Shaping a minibinder against a NADAR domain protein

A histidine on a loop of the target stood out in this site, ringed by hydrogen bonds from the starting binder. Beside it lay a helical surface that mixed hydrophobic and charged side chains. The target was a NADAR domain-containing protein from unclassified Caudoviricetes, and the binder was a helical miniprotein of 63 residues. All structures and outcomes here were computed, so experiments might tell a different story.

Target sequence: MSELPVIDSFSGPNRFLSNFWPCKKGVKYEGRTYRSSEHAYVAAKTLDEKLREEVVELVTPRDVKAFGRTITLREDWEQVKFGEMRKIVHAKFEVDLALIYALLSTNGHLLVEGNTWHDNIWGNCTCARCANVLGHNALGVILMETRLNLLAEGRRI

Starting binder: FQEAVNKFIGILAKGWSDNKWNVDRYRKIFEKEAKLAKEEGLTEQEFYDQLASTVEAIFKHLR

A model of the two together, with the target as the first chain:
Amino acid sequence: MSELPVIDSFSGPNRFLSNFWPCKKGVKYEGRTYRSSEHAYVAAKTLDEKLREEVVELVTPRDVKAFGRTITLREDWEQVKFGEMRKIVHAKFEVDLALIYALLSTNGHLLVEGNTWHDNIWGNCTCARCANVLGHNALGVILMETRLNLLAEGRRI
Amino acid sequence: FQEAVNKFIGILAKGWSDNKWNVDRYRKIFEKEAKLAKEEGLTEQEFYDQLASTVEAIFKHLR
Repeated sequence: MSELPVIDSFSGPNRFLSNFWPCKKGVKYEGRTYRSSEHAYVAAKTLDEKLREEVVELVTPRDVKAFGRTITLREDWEQVKFGEMRKIVHAKFEVDLALIYALLSTNGHLLVEGNTWHDNIWGNCTCARCANVLGHNALGVILMETRLNLLAEGRRI
Repeated sequence: FQEAVNKFIGILAKGWSDNKWNVDRYRKIFEKEAKLAKEEGLTEQEFYDQLASTVEAIFKHLR
């Protein structure tokens, strides 16, 4: 009987999977260390080094998301955004043992960023309007790849 | 093992034809899982069933 377990909300005990999670060891991205993966993701939307420095100084992911709405996207953003997110999420789970162990503890689970705000690119929206839209769940896929890479590294040691 | 990966990636590619990047990530994942499955001694059928279960869960939870 196929009973693959699923984590379909990045909340409660699974909130560490969220891009809004405050990363105590930071998230290294292209020469700077950001407070969360949301900070790094917003910084990645621009090539302007001064704007990236401003993002480092923003305290909350909510503030950085608001800042991100004001910046002009780099010309190639739609071509690179998935790759940049992948690098950012990998870095989030690179040095912080608490985050690494938490991610590994989800082994065997399908990871789905469930939401009700119509994001079917990074997650899967469960609202009635999105019932016929396939969620891409790209953040979940990246997290599962990161988890698998960490697992494989542990087997080599 | 690669035959199972190719089959199930083909299925995913039809479902997400507009996100080739995402499908490629699944391929990388499945290929690494195949390597680990060989090291653990899974049979080809056991690995096939593992992928089938995964892909079934993906379509069940992302529709």

The binder's D18, N19 and N22 hydrogen-bonded to that histidine, target H136. Binder helix 2 ran along the target helix from A138 to R155, while the binder's tail reached target N124 and G135. Every mutation below was in the binder, and the starting design was the first running best.

The thing to know about L36→Q + E56→Y is that it greatly weakened the predicted interaction. In helix 2, L36 had rested against target R155, whereas E56 in helix 3 had no steady partner. The variant could not be placed reliably on the target. Losing the hydrophobic leucine may have mattered, but neither mutation was tested alone.

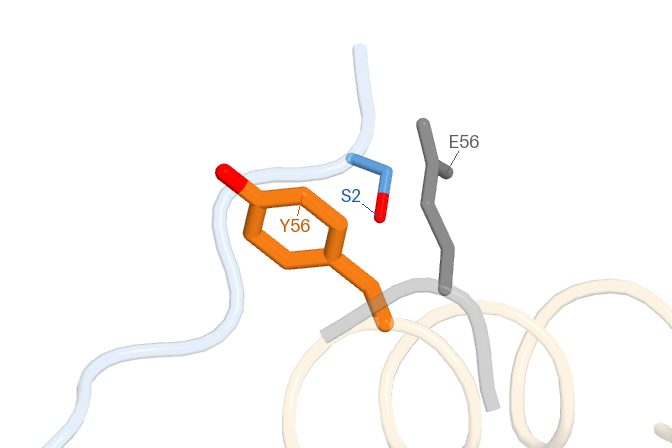
E56→Y near target S2, overlaid on the earlier pose, with the old side chain gray, the new one orange and the target blue. The close-ups each come from a single predicted structure, whose polar contacts are dashed; the description keeps to bonds found in a majority of the models.

What L62→N produced was weaker modelled binding. This tail leucine had touched target V112, N124 and N137. Asparagine kept the backbone hydrogen bond to target G135 and added another, but gave up the leucine's other contacts, and binder H61 left target L110. The polar gain apparently did not repay the lost packing.

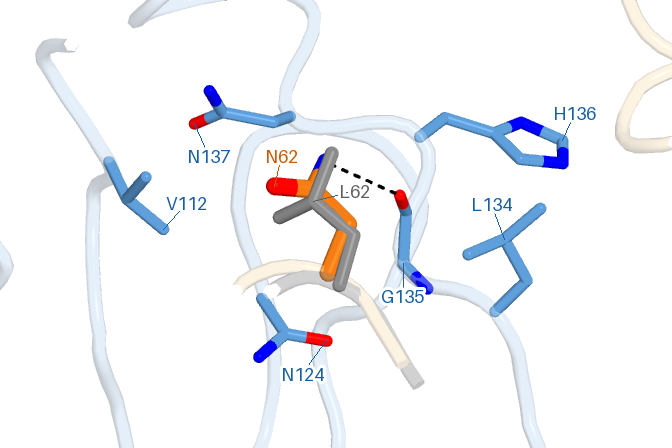
L62→N among target V112, N124, G135 and N137.

Checked in silico, N22→V + L62→K looked like a wash and was not kept. Valine in helix 2 stayed against target A138 but lost the hydrogen bond to the H136 backbone. Lysine traded the leucine's contacts for hydrogen bonds to target N124 and the backbones of C125, C130 and V133. Gains and losses may have cancelled.

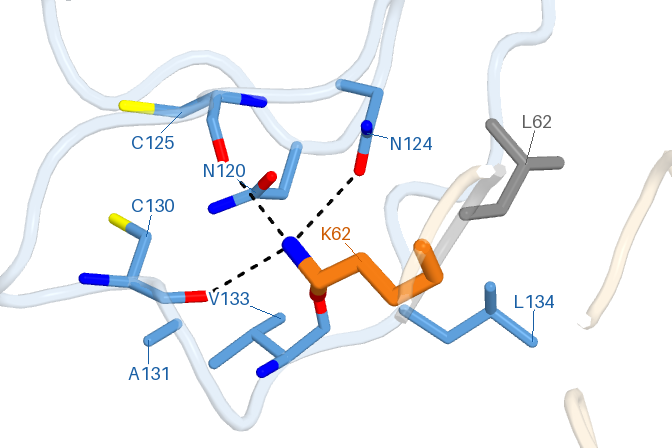
L62→K with target N124, C125, C130, V133 and L134.

The thing to know about R25→K is that it sharply weakened predicted binding. In helix 2, R25 had formed a salt bridge with target E145 and lain against V141 and the like-charged R86. Lysine preserved the charge, yet no dependable binding mode emerged, suggesting that positive charge alone was not enough here.

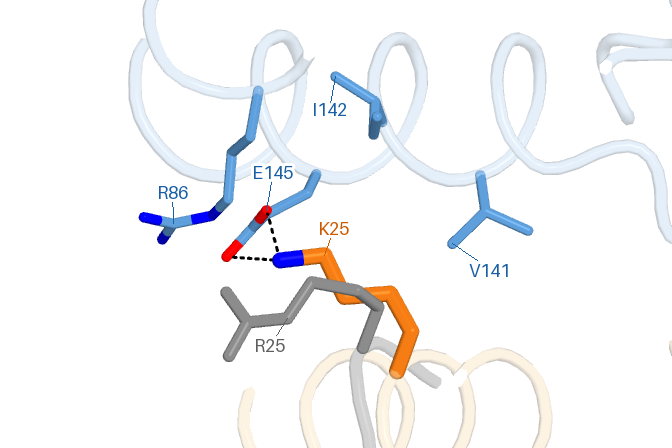
R25→K beside target R86, V141, I142 and E145.

What R25→W produced was far weaker computed binding. It removed the same salt bridge and left the complex poorly defined. A rigid, bulky indole may not have fitted between target R86 and V141.

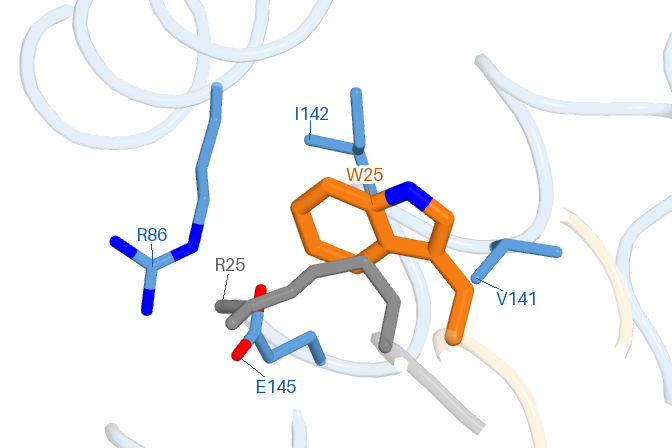
R25→W with target R86, V141, I142 and E145.

In silico, I29→R looked like a major downgrade. One turn further along helix 2, I29 had nestled against target M144, E145 and L148. Arginine gave no trustworthy placement, perhaps because a long, charged side chain was hard to bury there, even beside a glutamate.

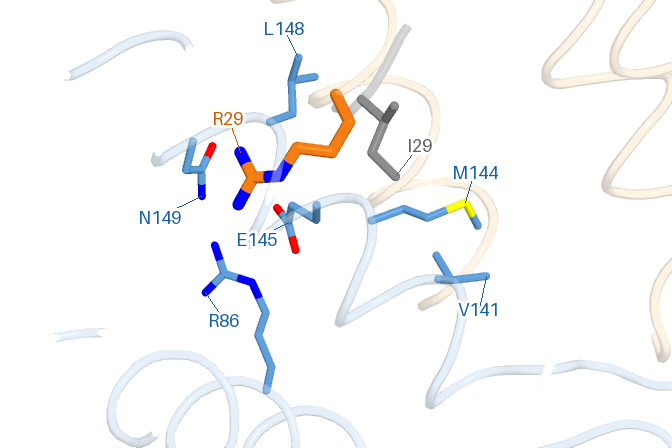
I29→R overlaid on the earlier pose, near target M144, E145 and L148.

The point about S53→R is that it strengthened the predicted interaction. Both serine and arginine at this helix 3 position only grazed target S2 and L4, so the contacts did not explain the gain. The variant became the running best.

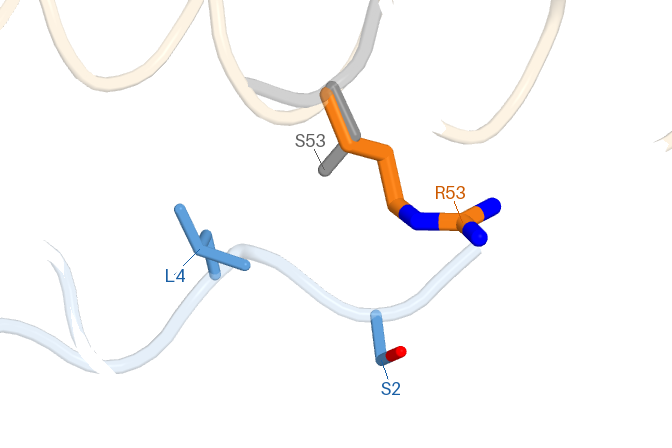
S53→R near target S2 and L4.

What N19→D + E40→F + R53→A + H61→F produced was much weaker modelled binding. Binder N19 had hydrogen-bonded to target H136, E40 had paired with target R155, and H61 had leaned on target V6. The newly gained arginine went too. Without a reliable complex, the loss could not be assigned to any one mutation.

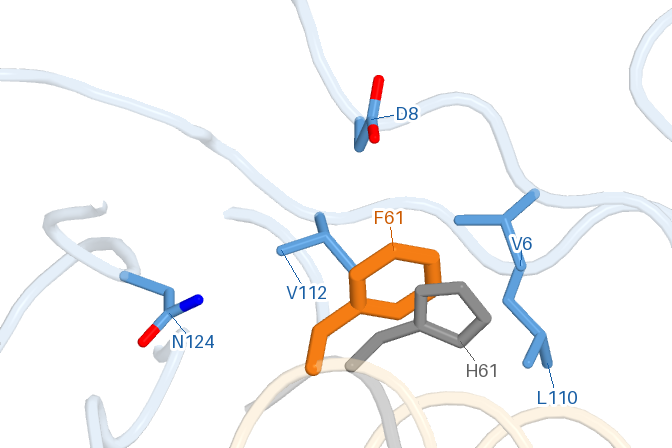
H61→F among target V6, L110, V112 and N124.

Checked in silico again, now alongside R53, L62→N looked like a large downgrade. Asparagine once more bonded to target G135 while abandoning V112, N124 and N137, supporting the idea that the leucine's packing was useful.

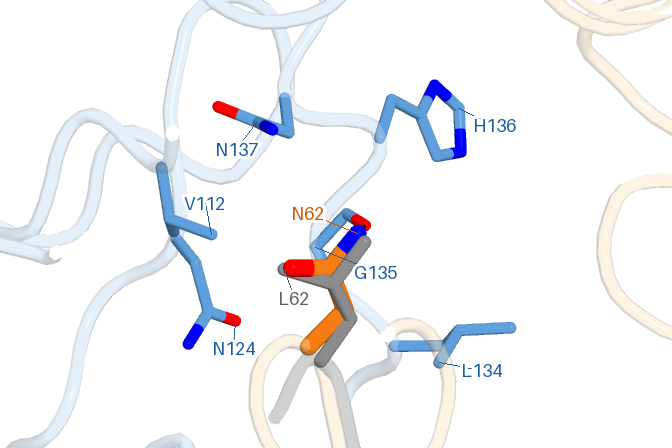
L62→N beside target V112, N124, G135 and N137.

The thing to know about D18→N + N19→R + W21→I + H61→W is that it severely weakened predicted binding. It changed both loop side chains that had hydrogen-bonded to target H136, enlarged binder residue 61, and removed the tryptophan spanning target F82, G83, R86 and I142. Any of these could have explained why the binder found no clear seat.

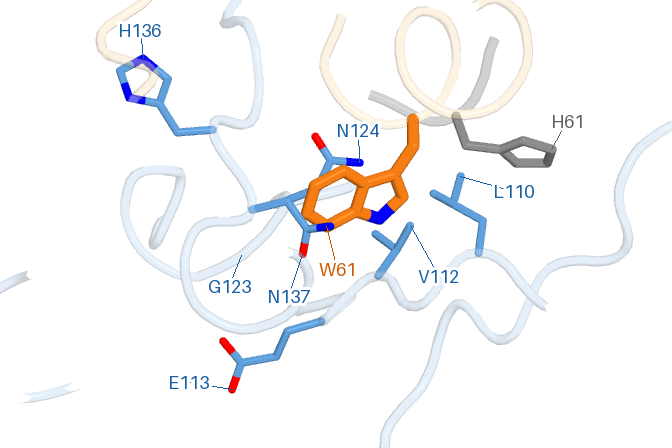
H61→W overlaid on the earlier pose, near target L110, V112 and N124.

What W16→Y + R25→L produced was tighter predicted binding, and both were carried forward. In the binder loop, tyrosine kept the hydrogen bond to the target G135 backbone and touched L134 and H136. Leucine surrendered the salt bridge but lay against target V141, I142 and E145, with no charge to oppose R86. A medium-sized hydrophobic residue may have suited this patch better than lysine or tryptophan had, although the tyrosine's share remained unknown.

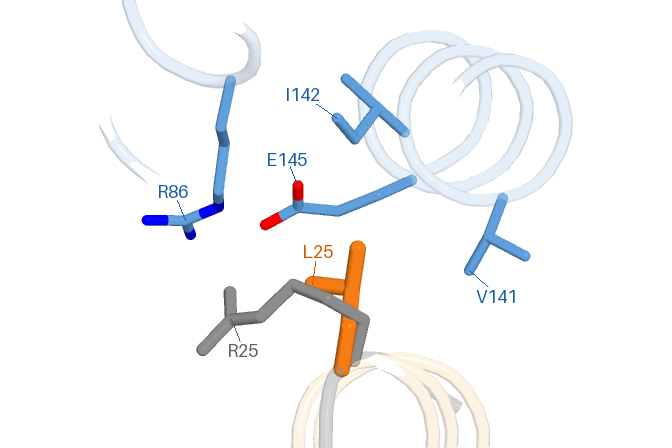
R25→L among target R86, V141, I142 and E145.

Checked in silico, L36→F looked about even with the running best and was set aside. The ring kept the leucine's contacts with target L148 and R155 and extended to L151 and A152, while binder E40 lost its packing against target R155. Broader contact brought no evident benefit.

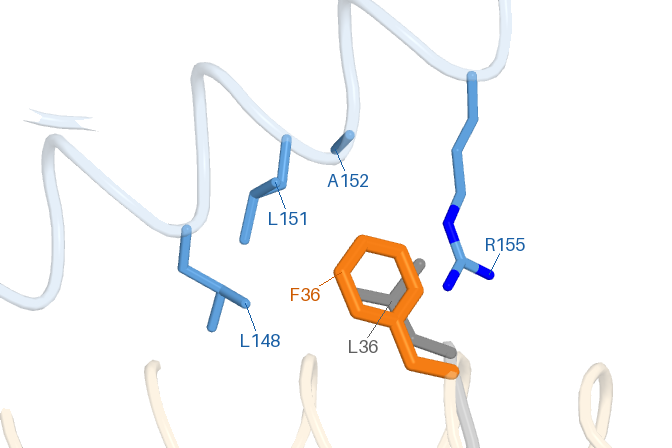
L36→F against target L148, L151, A152 and R155.

The point about I29→V + R53→M + L62→F + R63→N is that it greatly weakened the computed interaction. Valine still touched target E145, but methionine lost the hydrogen bond that R53 by then made to the target S2 backbone. In the tail, phenylalanine lost the backbone bond to target G135, and asparagine withdrew from target L134. The missing bonds were plausible causes, though none was isolated.

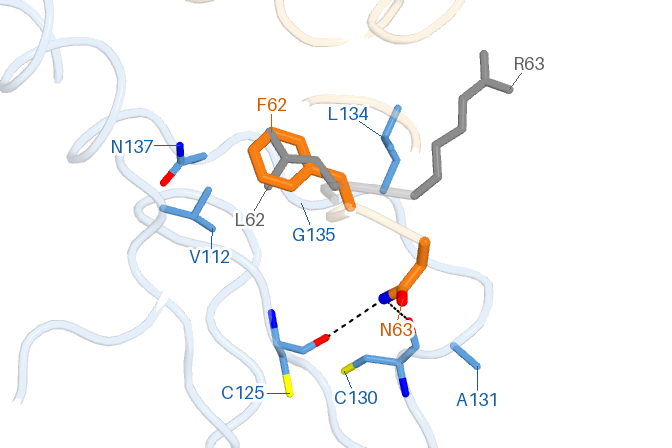
L62→F + R63→N near target V112, A131, L134, G135 and N137.

What I29→E produced was far weaker predicted binding. The isoleucine had sat against target E145, so glutamate would have brought like charges together. No convincing complex was obtained.

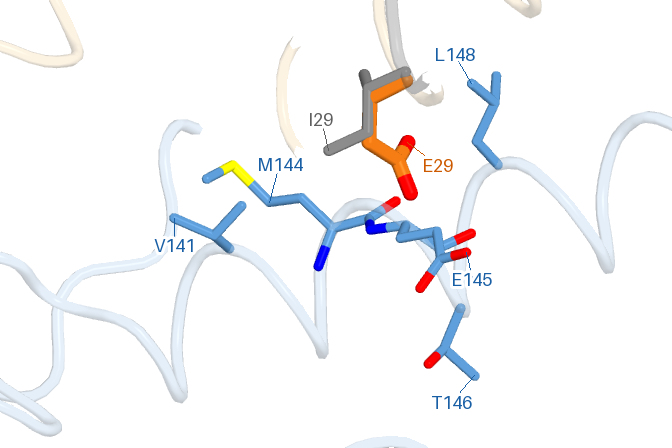
I29→E overlaid on the earlier pose, beside target M144, E145 and L148.

Rechecked in silico on this running best, I29→R again looked like a steep downgrade, with the binder's position unresolved. Since both charges fared badly opposite target E145, the simplest inference was that this position needed a nonpolar side chain.

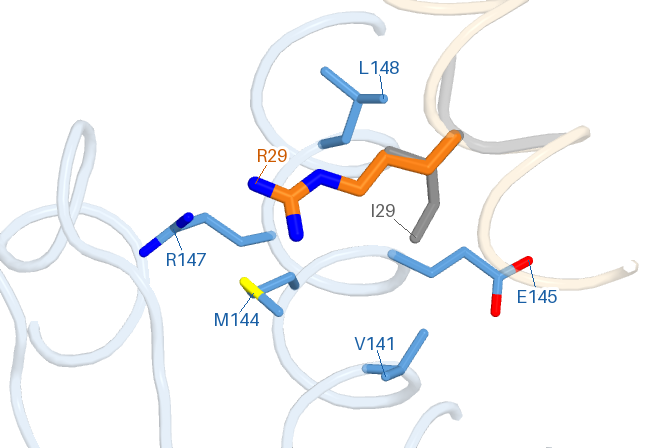
I29→R overlaid on the earlier pose, with target V141, E145 and L148.

The thing to know about N22→L is that it strengthened modelled binding, giving a new running best. Leucine gave up the hydrogen bond to the target H136 backbone and instead fitted against H136, A138 and V141. The valine tried earlier, alongside another mutation, had reached only target A138, so the longer hydrophobic side chain probably filled the space better.

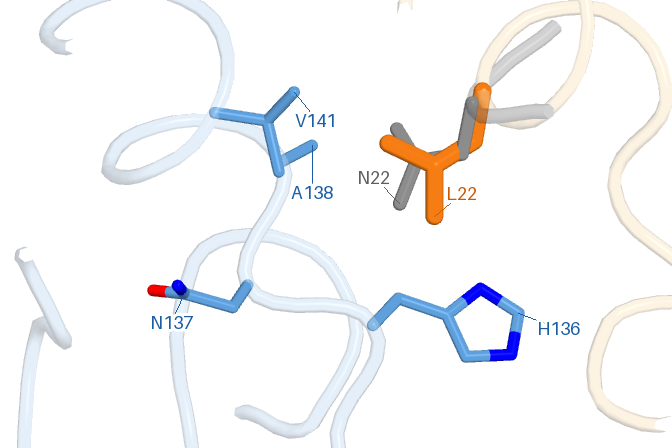
N22→L among target H136, N137, A138 and V141.

What N19→L + K32→I + E40→Y + R63→I produced was much weaker computed binding. Hydrogen bonds from binder N19 to target H136 and from binder K32 to target N149 disappeared, and the salt bridge to target R155 became a hydrogen bond. Binder Y16 also let go of target G135 and H136. The contact of I63 with target L134 seemingly could not offset these losses.

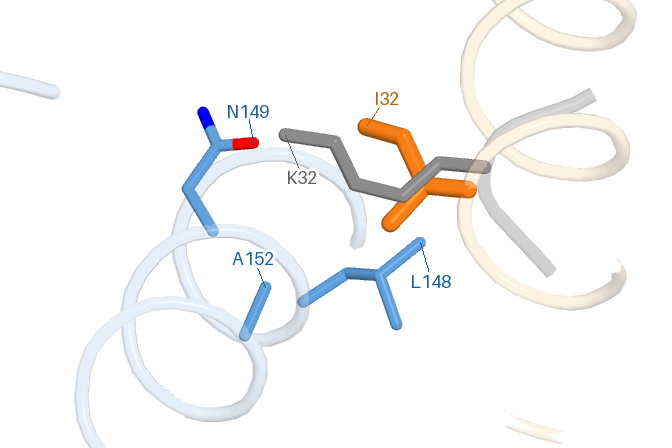
K32→I near target L148, N149 and A152.

Checked in silico, K28→Y + K32→L + L36→F + L62→N looked like an upgrade, and all four were kept. In helix 2, tyrosine removed a positive charge near target R86, lay against E145 and hydrogen-bonded to N149, taking over that role from binder K32. Leucine stayed against target L148, and phenylalanine spread across L148, L151, A152 and R155. The tail asparagine this time retained contact with target N124. Because L36→F alone had been neutral and L62→N alone harmful, positions 28 and 32 were the likelier sources of the gain, though the mutations may have depended on one another.

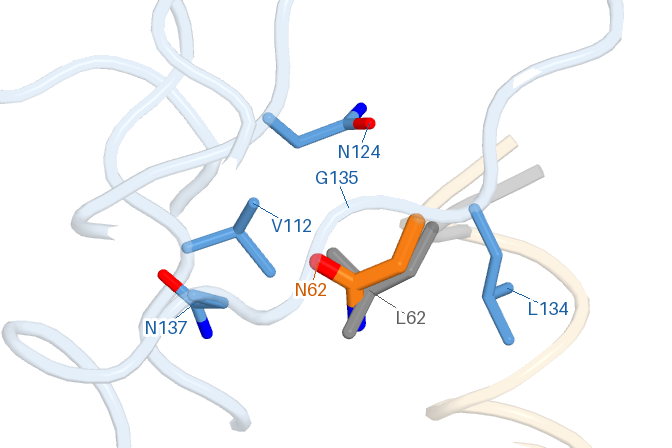
L62→N with target V112, N124, L134, G135 and N137.

The thing to know about E33→D + R53→K is that it left the predicted interaction about the same. The shorter aspartate in helix 2 nearly lost touch with target L148, while lysine met target M1, E3 and L4 and hydrogen-bonded to S2. These effects may have balanced, and the pair was not kept.

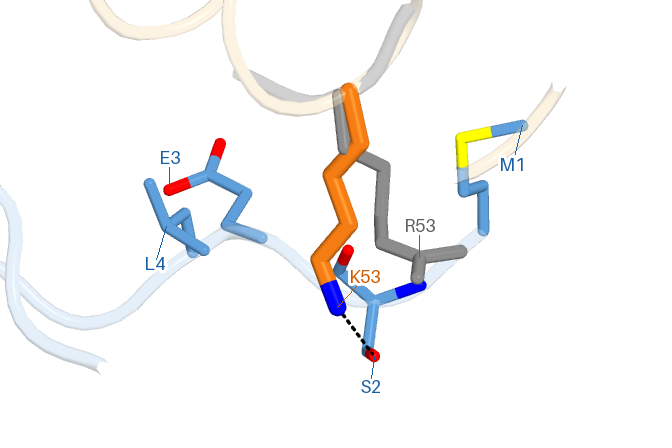
R53→K beside target M1, S2, E3 and L4.

The overall best design carried W16→Y + N22→L + R25→L + K28→Y + K32→L + L36→F + S53→R + L62→N and was predicted to bind far better than the start, in a well-defined complex.

Final binder: FQEAVNKFIGILAKGYSDNKWLVDLYRYIFELEAKFAKEEGLTEQEFYDQLARTVEAIFKHNR

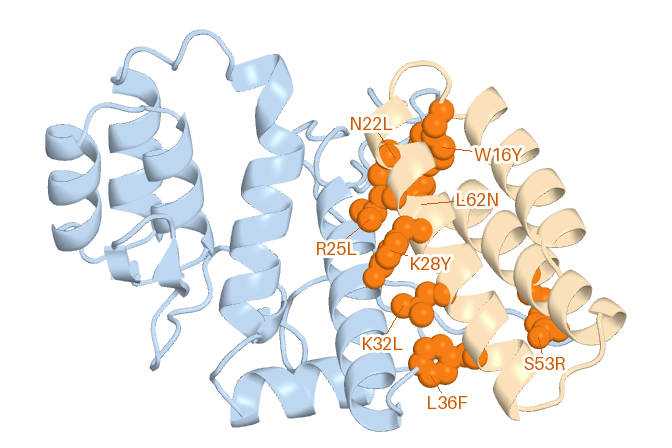
The final complex, with the target pale blue, the binder pale orange and side chains that differ from the start as orange spheres.

The predictions favored a largely hydrophobic face on binder helix 2: tryptophan at 21 against target F82 and I142, leucines at 22 and 25 around target V141, and isoleucine at 29. Further along, they favored a combination of tyrosine at 28 bonding to target N149 and nonpolar residues at 32 and 36 over target L148. Polar contacts flanked this face, with binder Y16, D18 and N19 holding target G135 and H136, and binder E39 and E40 pairing with target R155. Arginine at binder position 53 helped for unclear reasons, and every running best kept the backbone bond from binder residue 62 to target G135.

In the binder, the predictions disfavored either charge at 29, lysine or tryptophan at 25, asparagine at 62 as a lone change, and combinations that replaced the side chains bonding the loop to target H136.